# Fitting a nanobody to the helical face of an archaeal RNase H domain protein

A phenylalanine projects from a helix at the heart of the binding site on the target, an archaeal RNase H type-1 domain-containing protein. Aromatic and aliphatic side chains surround it, bordered by arginines and lysines. The binder is a 123-residue nanobody, numbered sequentially rather than by an antibody scheme, and each mutant is compared with its parent, the best design so far. All structures and effects on binding are computed, and none has been tested by experiment.

Target sequence: MEHTLFFNGNQKRISWLIQSNDSTEEQERDHTYKYLGKVTNEQSKYIALHVGIFWSIGRFIIKNEDTVNVMLDSKSMYKHLTEDIENSDEFIEKRTWYLKKLITQRKLNIKYHLIEPKDDLATKLL

Starting nanobody: EVQLVESGGGLVQPGGSLRLSCAASGFTFDFSFDYWVRQAPGKGLEWVSEIEGYSGSTKYADSVEGRFTISRDNAKNTLYLQMNSLRPEDTAVYYCAKQVFDEDSDDPYFYSRGQGTLVTVSS

Computed backbone of the complex, before any changes:
């Protein structure tokens, strides 16, 4: 099955939107006490991506071996995730490691797409 | 490793009620999904209900909405399913299951499912 995931984050909240065939799920969460006011916007996007995929698996939307089109509104994030480049931010590297473990465990086919910020459907949910 | 033990199943008349329990042994985790799933005789697994561990957000299959209530007691590390207005089609082995993210682990994602408890609703 094939899905499209939008996500975004700021210092207060994360959001995601997952599309599957004819269905759409929209979610948002305030940051937990660990992260509220303690993360940058870029760090928050990585949290949102990780949480969005984990949540979608937990809701049985994403199943093993599915394809997920991940829509990225950040050029630096796109480069980091597609070009096998280490990020100097240790928090971002750890979140990326979690994401890669999850992707491998579930045998997901991830396709990253760079989009304009205005086209990120999850931003309105923040 | 998390071990899950279901209890509270049994034989009940149509229209009756049961409360299932699922005791978890092991650590409490920041991110988890807790589930009730069921398997009727000769059929596949059916998702029944879930609760998102941190937010407490719940969701139900259409077939049980309004009759079943999922809840969690974090102090006792126990998941519950209150089943009301039971019907013969609710007859199944009921399993609790857990998907967990443990950020302190070298293998941070795992899934556990219990051995199940039988619910029989006689017609």
């Amino acid at each position: 099955m094939e899905h499209t995931l939008f996500f975004n984050g700021n210092q207060k909240r994360i959001s995601w939107l997952i599309q599957s065939n004819d269905s759409t799920e929209e979610q948002e969460r305030d940051h937990t006490y660990k992260y509220l006011g303690k993360v940058t916007n870029e760090q928050s996007k990585y949290i949102a991506l990780h949480v969005g995929i984990f949540w979608s698996i937990g809701r049985f939307i994403i199943k093993n071996e599915d394809t997920v089109n991940v829509m990225l509104d950040s050029k630096s994030m796109y480069k980091h995730l597609t070009e096998d480049i280490e990020n100097s931010d240790e928090f971002i590297e750890k979140r990326t490691w979690y994401l890669k473990k999850l992707i491998t465990q579930r045998k997901l086919n991830i396709k990253y797409h760079l989009i304009e910020p205005k086209d990120d459907l999850a931003t309105k949910l923040l | 490793e998390v071990q899950l033990v279901e209890s509270g199943g049994g034989l009940v008349q149509p229209g009756g009620s049961l409360r299932l329990s699922c005791a978890a042994s092991g650590f409490t985790f920041d991110f988890s999904f807790d589930y009730w799933v069921r398997q009727a005789p000769g059929k596949g697994l059916e998702w029944v209900s879930e609760i998102e561990g941190y937010s407490g957000s719940t969701k139900y299959a259409d077939s049980v909405e309004g009759r079943f209530t999922i809840s969690r007691d974090n102090a006792k590390n126990t998941l519950y399913l209150q089943m009301n207005s039971l019907r013969p089609e609710d007859t199944a082995v009921y399993y609790c299951a857990k998907q967990v993210f443990d950020e302190d682990s070298d293998d941070p994602y795992f899934y556990s499912r219990g051995q199940g408890t039988l619910v029989t609703v006689s017609s």

## E103D and F110Q

With E103D and F110Q, predicted affinity falls sharply. In the parent's CDR3, Glu103 forms salt bridges with target Lys34 and Arg95 and rests against target Tyr98, while binder Phe110 only grazes target Gln105. The mutant cannot be placed reliably on the target. The shorter aspartate may fail to reach its partners, but either mutation could be responsible, and both are dropped.

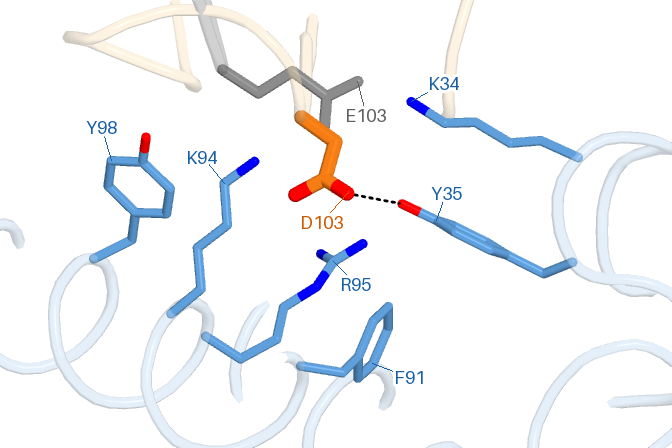
E103D, with the old side chain in gray, the new one in orange, and target residues including Lys34, Arg95 and Tyr98 in blue. The close-ups each come from a single predicted structure, whose polar contacts are dashed; a bond that most other predictions lack is treated as absent in the text.

## E50K

E50K renders the nanobody a far weaker binder in the prediction. Glu50 of CDR2 pairs with target Arg59, so a lysine probably replaces attraction with repulsion. No dependable model of the complex emerges, and Glu50 stays.

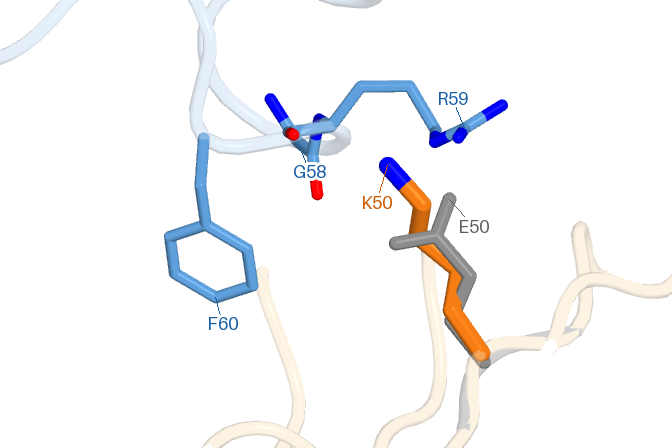
E50K laid onto the parent's pose, beside target Gly58, Arg59 and Phe60.

## Q99W

The Q99W form is predicted to perform far better than the parent. Gln99 of CDR3 hydrogen-bonds to target Arg106. The tryptophan instead bonds to the backbone of target Phe54 and lies against target Phe54, Ile57, Gly58 and Leu102. An indole offers a broad nonpolar face and a hydrogen-bond donor, which apparently outweigh some packing lost elsewhere. This mutant becomes the parent.

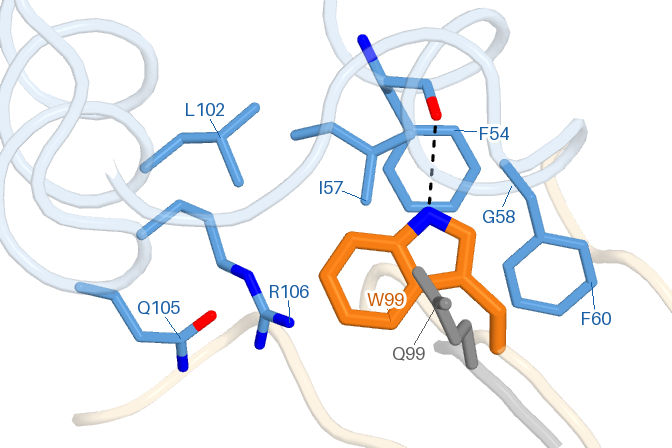
Q99W among target Phe54, Ile57, Gly58, Leu102 and Arg106.

## F33Y and D106E

After F33Y and D106E, modeled affinity declines. Phe33 of CDR1 covers target Trp55, Gly58 and Arg59, whereas tyrosine meets target Phe54 and Trp55, perhaps moving to accommodate its hydroxyl. Binder residue 106 stays marginal as either acid. Suspicion falls on Tyr33, although the pair does not isolate it, and neither is kept.

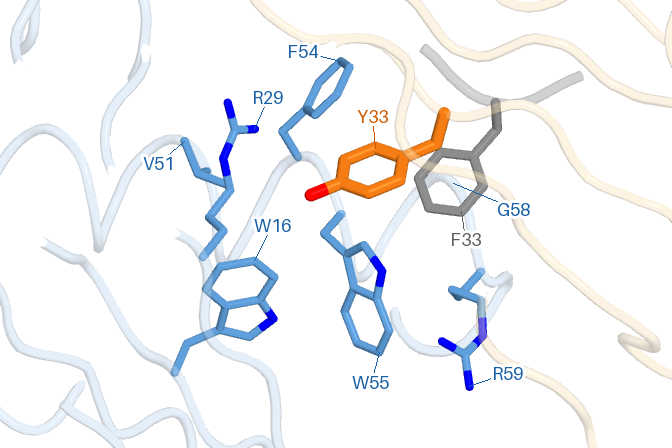
F33Y near target Phe54, Trp55, Gly58 and Arg59.

## V100I

V100I leaves the nanobody's expected binding about the same. Valine and isoleucine at this CDR3 position both merely brush target Phe54, so the added carbon seems to find little to cover. The parent retains Val100.

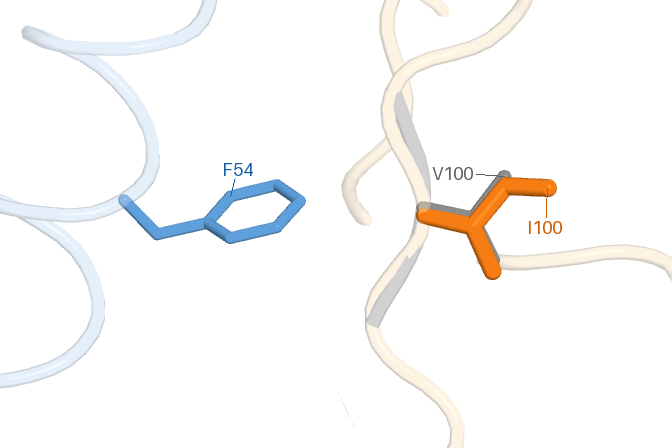
V100I beside target Phe54.

## Y35R

The Y35R form is computed to bind far less well than the parent. Tyr35 of CDR1 hydrogen-bonds to the backbone of target Gly58 and leans on target Phe60. Arginine does both too, so these contacts do not explain the loss. Its charge may be unwelcome near target Arg59. The mutation is discarded.

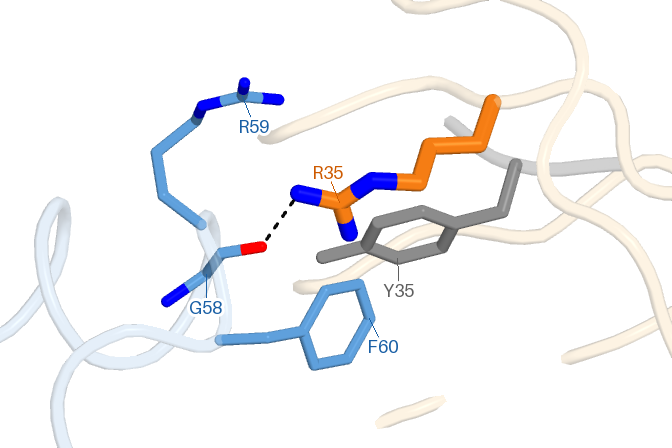
Binder Y35R beside target Gly58, Arg59 and Phe60.

## Y35L

With Y35L, predicted affinity drops. Leucine scarcely reaches target Gly58, giving up both the tyrosine's hydrogen bond and its contact with target Phe60, although binder Val37 now meets that ring. Hydrophobicity alone appears insufficient, and the binder keeps Tyr35.

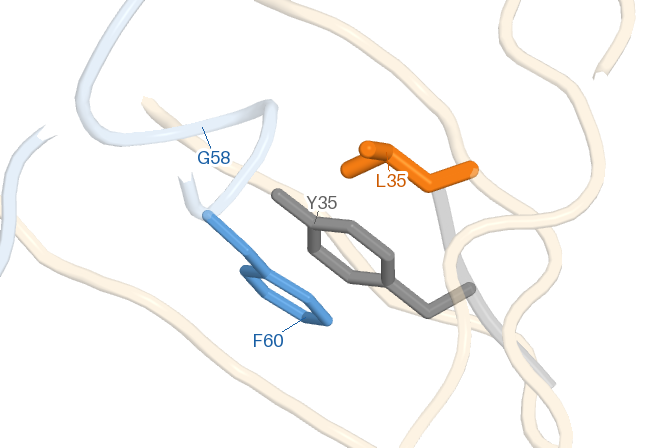
Binder Y35L with target Gly58 and Phe60.

## Y111W

Y111W makes the modeled binding neither stronger nor weaker. Tyr111 of CDR3 skims target Ile57, Phe60 and Arg106, and the larger tryptophan settles against that phenylalanine. The added contact brings no evident benefit, and the parent is unchanged.

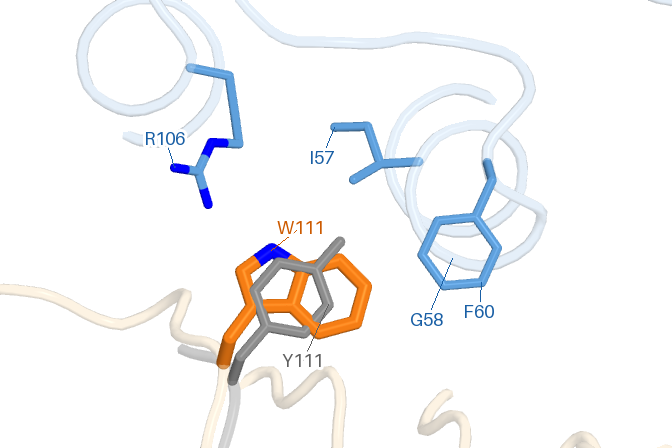
Y111W near target Ile57, Gly58, Phe60 and Arg106.

## F31E and D102S

The form carrying F31E and D102S is predicted to outperform the parent. Phe31 of CDR1 touches target Val51 and Phe54. Glutamate keeps the Phe54 contact and adds a salt bridge to target Arg29, while binder Phe33 regains its own contact with target Phe54. Binder residue 102 has no lasting partner before or after. The salt bridge is a plausible cause, but the mutations are not separated, and both pass into the new parent.

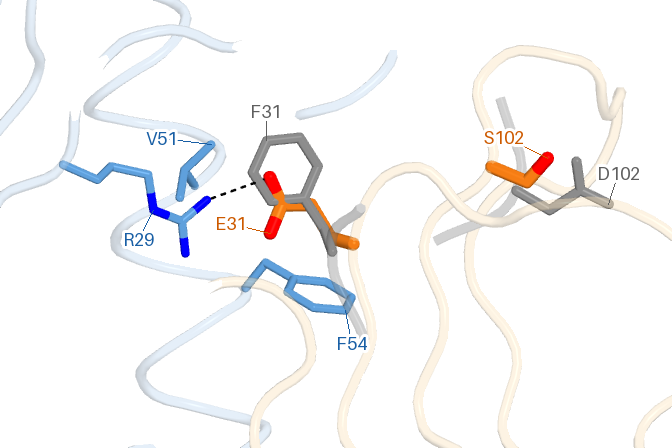
F31E and D102S, with target Arg29, Val51 and Phe54.

## F33L

Following F33L, computed affinity decreases. Leucine preserves the contacts of binder Phe33 with target Trp55, Gly58 and Arg59 but misses target Phe54, and binder Glu52 and Tyr54 also lose contacts. A flat ring seems to span this stretch of helix better than a branched chain, so Phe33 remains.

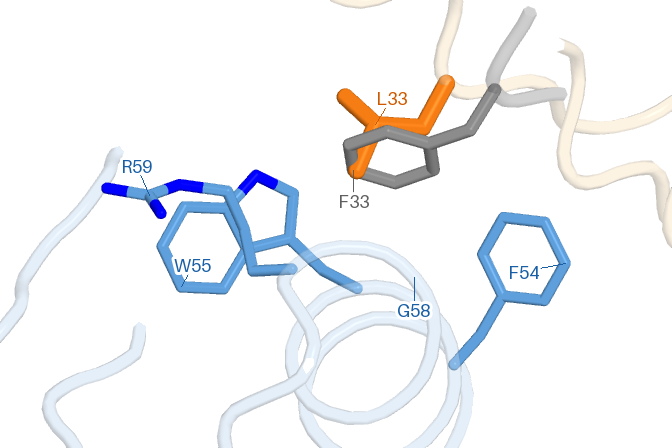
F33L against target Phe54, Trp55, Gly58 and Arg59.

## S57W

S57W is expected to make the nanobody a weaker binder. Ser57 of CDR2 has no consistent partner. Tryptophan reaches target Arg59, but binder Lys59 loses its contact with that arginine. The bulky ring may disturb an already occupied region, and it is not adopted.

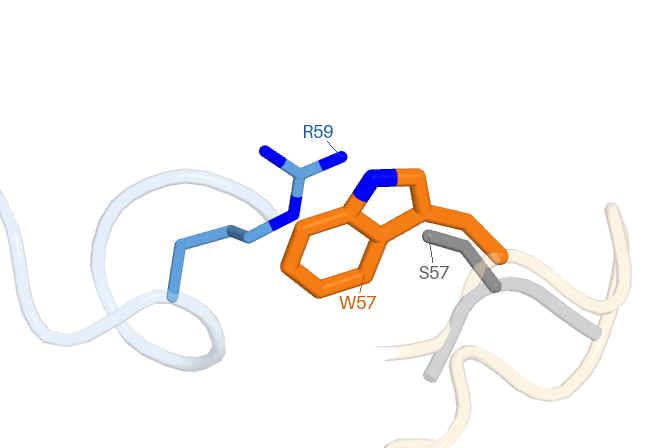
S57W beside target Arg59.

## Y54R

The Y54R form is predicted to perform on a par with the parent. Tyr54 of CDR2 lies along target Arg29 and hydrogen-bonds to the backbone of target Asp30. Arginine loses that bond and brings like charge near Arg29, but it also contacts target Thr32, and binder Glu52 gains a hydrogen bond to target Trp55. These changes may cancel, and Tyr54 is retained.

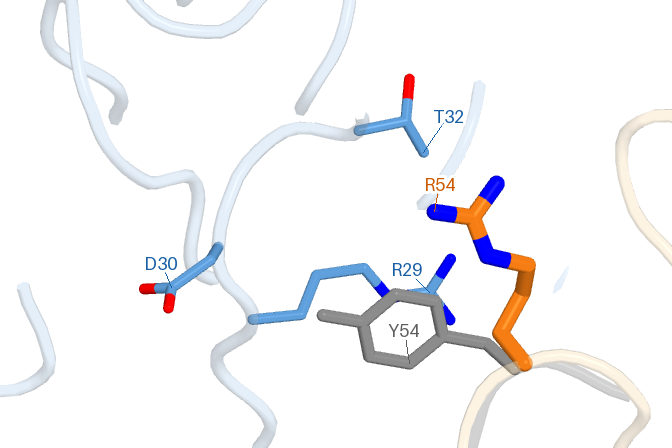
Y54R with target Arg29, Asp30 and Thr32.

## F101D

With F101D, modeled affinity falls steeply. Phe101 of CDR3 nestles among target His50, Phe54 and Tyr98, whereas aspartate hardly meets even Phe54. The nanobody shifts, and binder Asp30 loses its salt bridge to target Lys34. A small, charged group presumably suits this aromatic cluster poorly, and the parent stands.

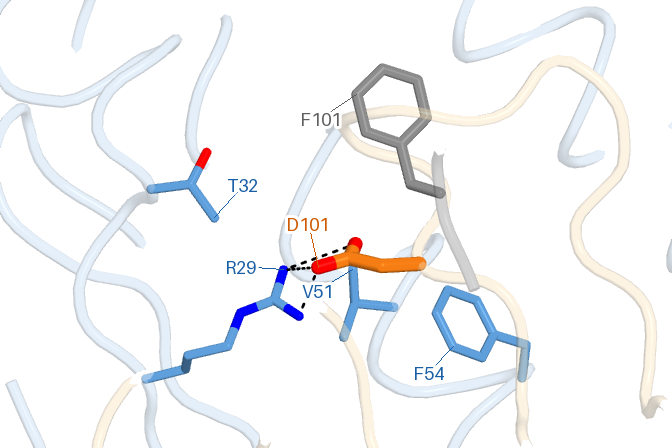
F101D, with the parent laid onto the new pose near target Arg29, Thr32, Val51 and Phe54.

## D106V

D106V leaves predicted binding essentially unaltered. Asp106 of CDR3 only grazes target Trp97 and Lys101, and valine makes no persistent contact. The charge here appears to contribute little, and the mutation is not carried forward.

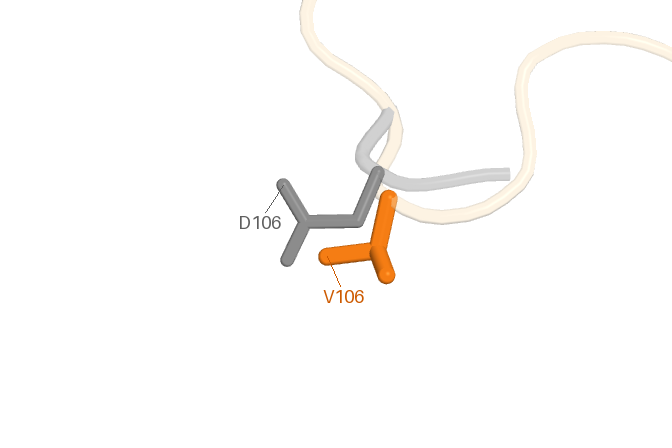
D106V, with no target residue close enough to be drawn.

## Y111W in the Glu31 and Ser102 background

In this background, the Y111W form is computed to bind better than the parent. Binder Tyr111 now lacks a stable contact, and tryptophan again lies against target Phe60. Binder Asp107 gains a hydrogen bond to target Gln105, while binder Pro108 and Tyr109 lose some packing. The same mutation was neutral earlier, so its value may depend on its surroundings, as the Phe60 contact cannot explain the difference. Trp111 joins the parent.

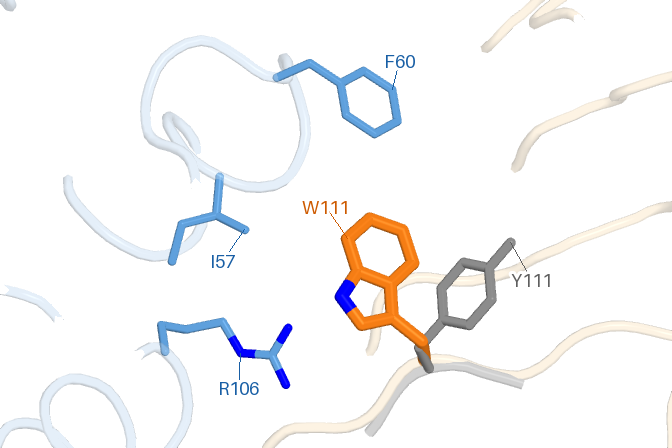
Y111W beside target Ile57, Phe60 and Arg106.

## W99Y

After W99Y, expected affinity is lower. Tyrosine still covers target Phe54, Ile57 and Gly58, but lacks the tryptophan's backbone hydrogen bond and its reach to target Leu102. The smaller ring seems only a partial substitute, and the binder keeps Trp99.

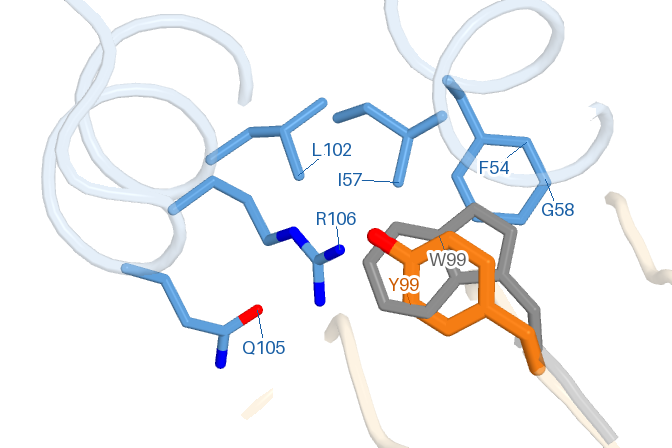
W99Y among target Phe54, Ile57, Gly58 and Leu102.

## Y35R in the Trp111 background

Y35R again renders predicted binding far weaker. Arginine retains the bond to the backbone of target Gly58 and the contact with target Phe60, but no longer lies against the glycine. Binder Trp47 also parts from target Phe60, and binder Glu103 from target Arg95. A large loss in both backgrounds suggests that the cation itself fits badly, and tyrosine stays.

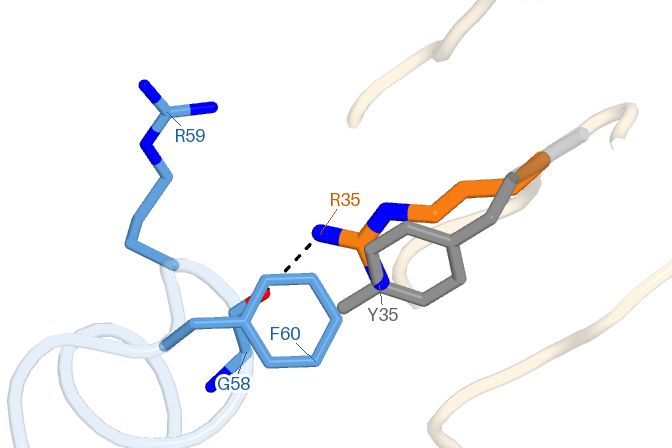
Binder Y35R near target Gly58, Arg59 and Phe60.

## W99Q and D106P

The form with W99Q and D106P is modeled as far worse than the parent. Glutamine keeps the bond to the backbone of target Phe54 but loses target Ile57 and Leu102, and the nanobody moves, drawing its Phe33 away from target Gly58 and Arg59. Binder Pro106 makes little contact but could constrain the loop. Its share is unknown, although the earlier mutants at position 99 point to the missing indole. Both mutations are rejected.

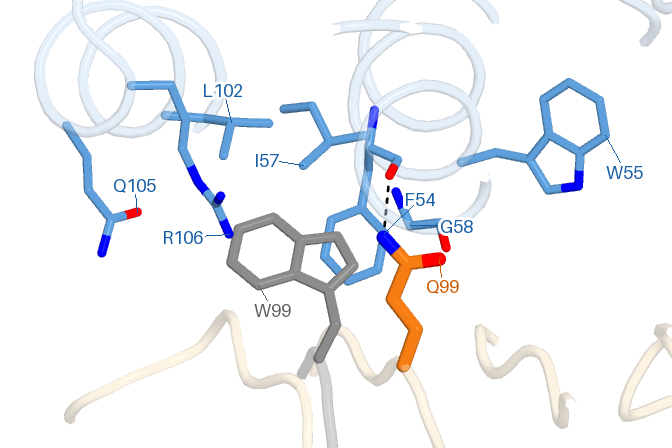
W99Q with target Phe54, Ile57, Gly58 and Leu102.

## The design combining F31E, Q99W, D102S and Y111W

The best design carries F31E, Q99W, D102S and Y111W. Its interface is modeled with confidence, and it is predicted to bind far better than the starting nanobody.

Final nanobody: EVQLVESGGGLVQPGGSLRLSCAASGFTFDESFDYWVRQAPGKGLEWVSEIEGYSGSTKYADSVEGRFTISRDNAKNTLYLQMNSLRPEDTAVYYCAKWVFSEDSDDPYFWSRGQGTLVTVSS

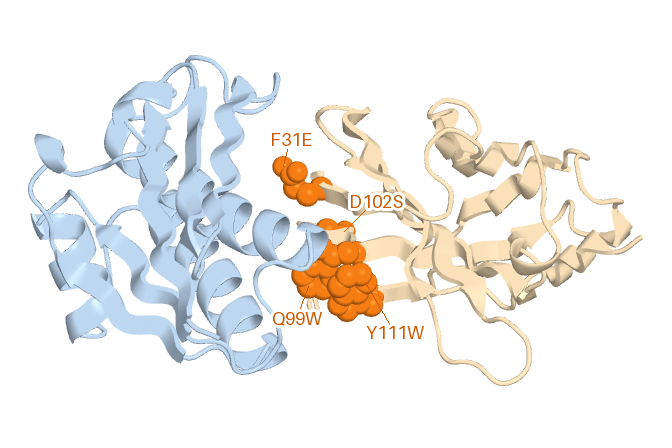
The final complex, with the target in pale blue, the binder in pale orange and the side chains that differ from the start as orange spheres.

The predictions favor an aromatic core over target Phe54 and its neighbors. On the binder, this means tryptophan at 99, the clearest single gain, phenylalanine at 33 and 101, and tyrosine at 35 to span the target's Gly58 backbone and Phe60 ring. Tryptophan at 111 can add to that cover, depending on the background.

Around this core, the models favor acidic binder residues facing the basic rim: Glu50 opposite target Arg59 and, on the less certain evidence of paired mutations, Glu31 opposite target Arg29 and Glu103 opposite target Lys34 and Arg95. Binder positions 54, 100 and 106 tolerate the single mutations tried. The predictions argue against positive charge at binder positions 35 and 50, a bulky ring at 57, and smaller side chains anywhere the aromatic core was probed.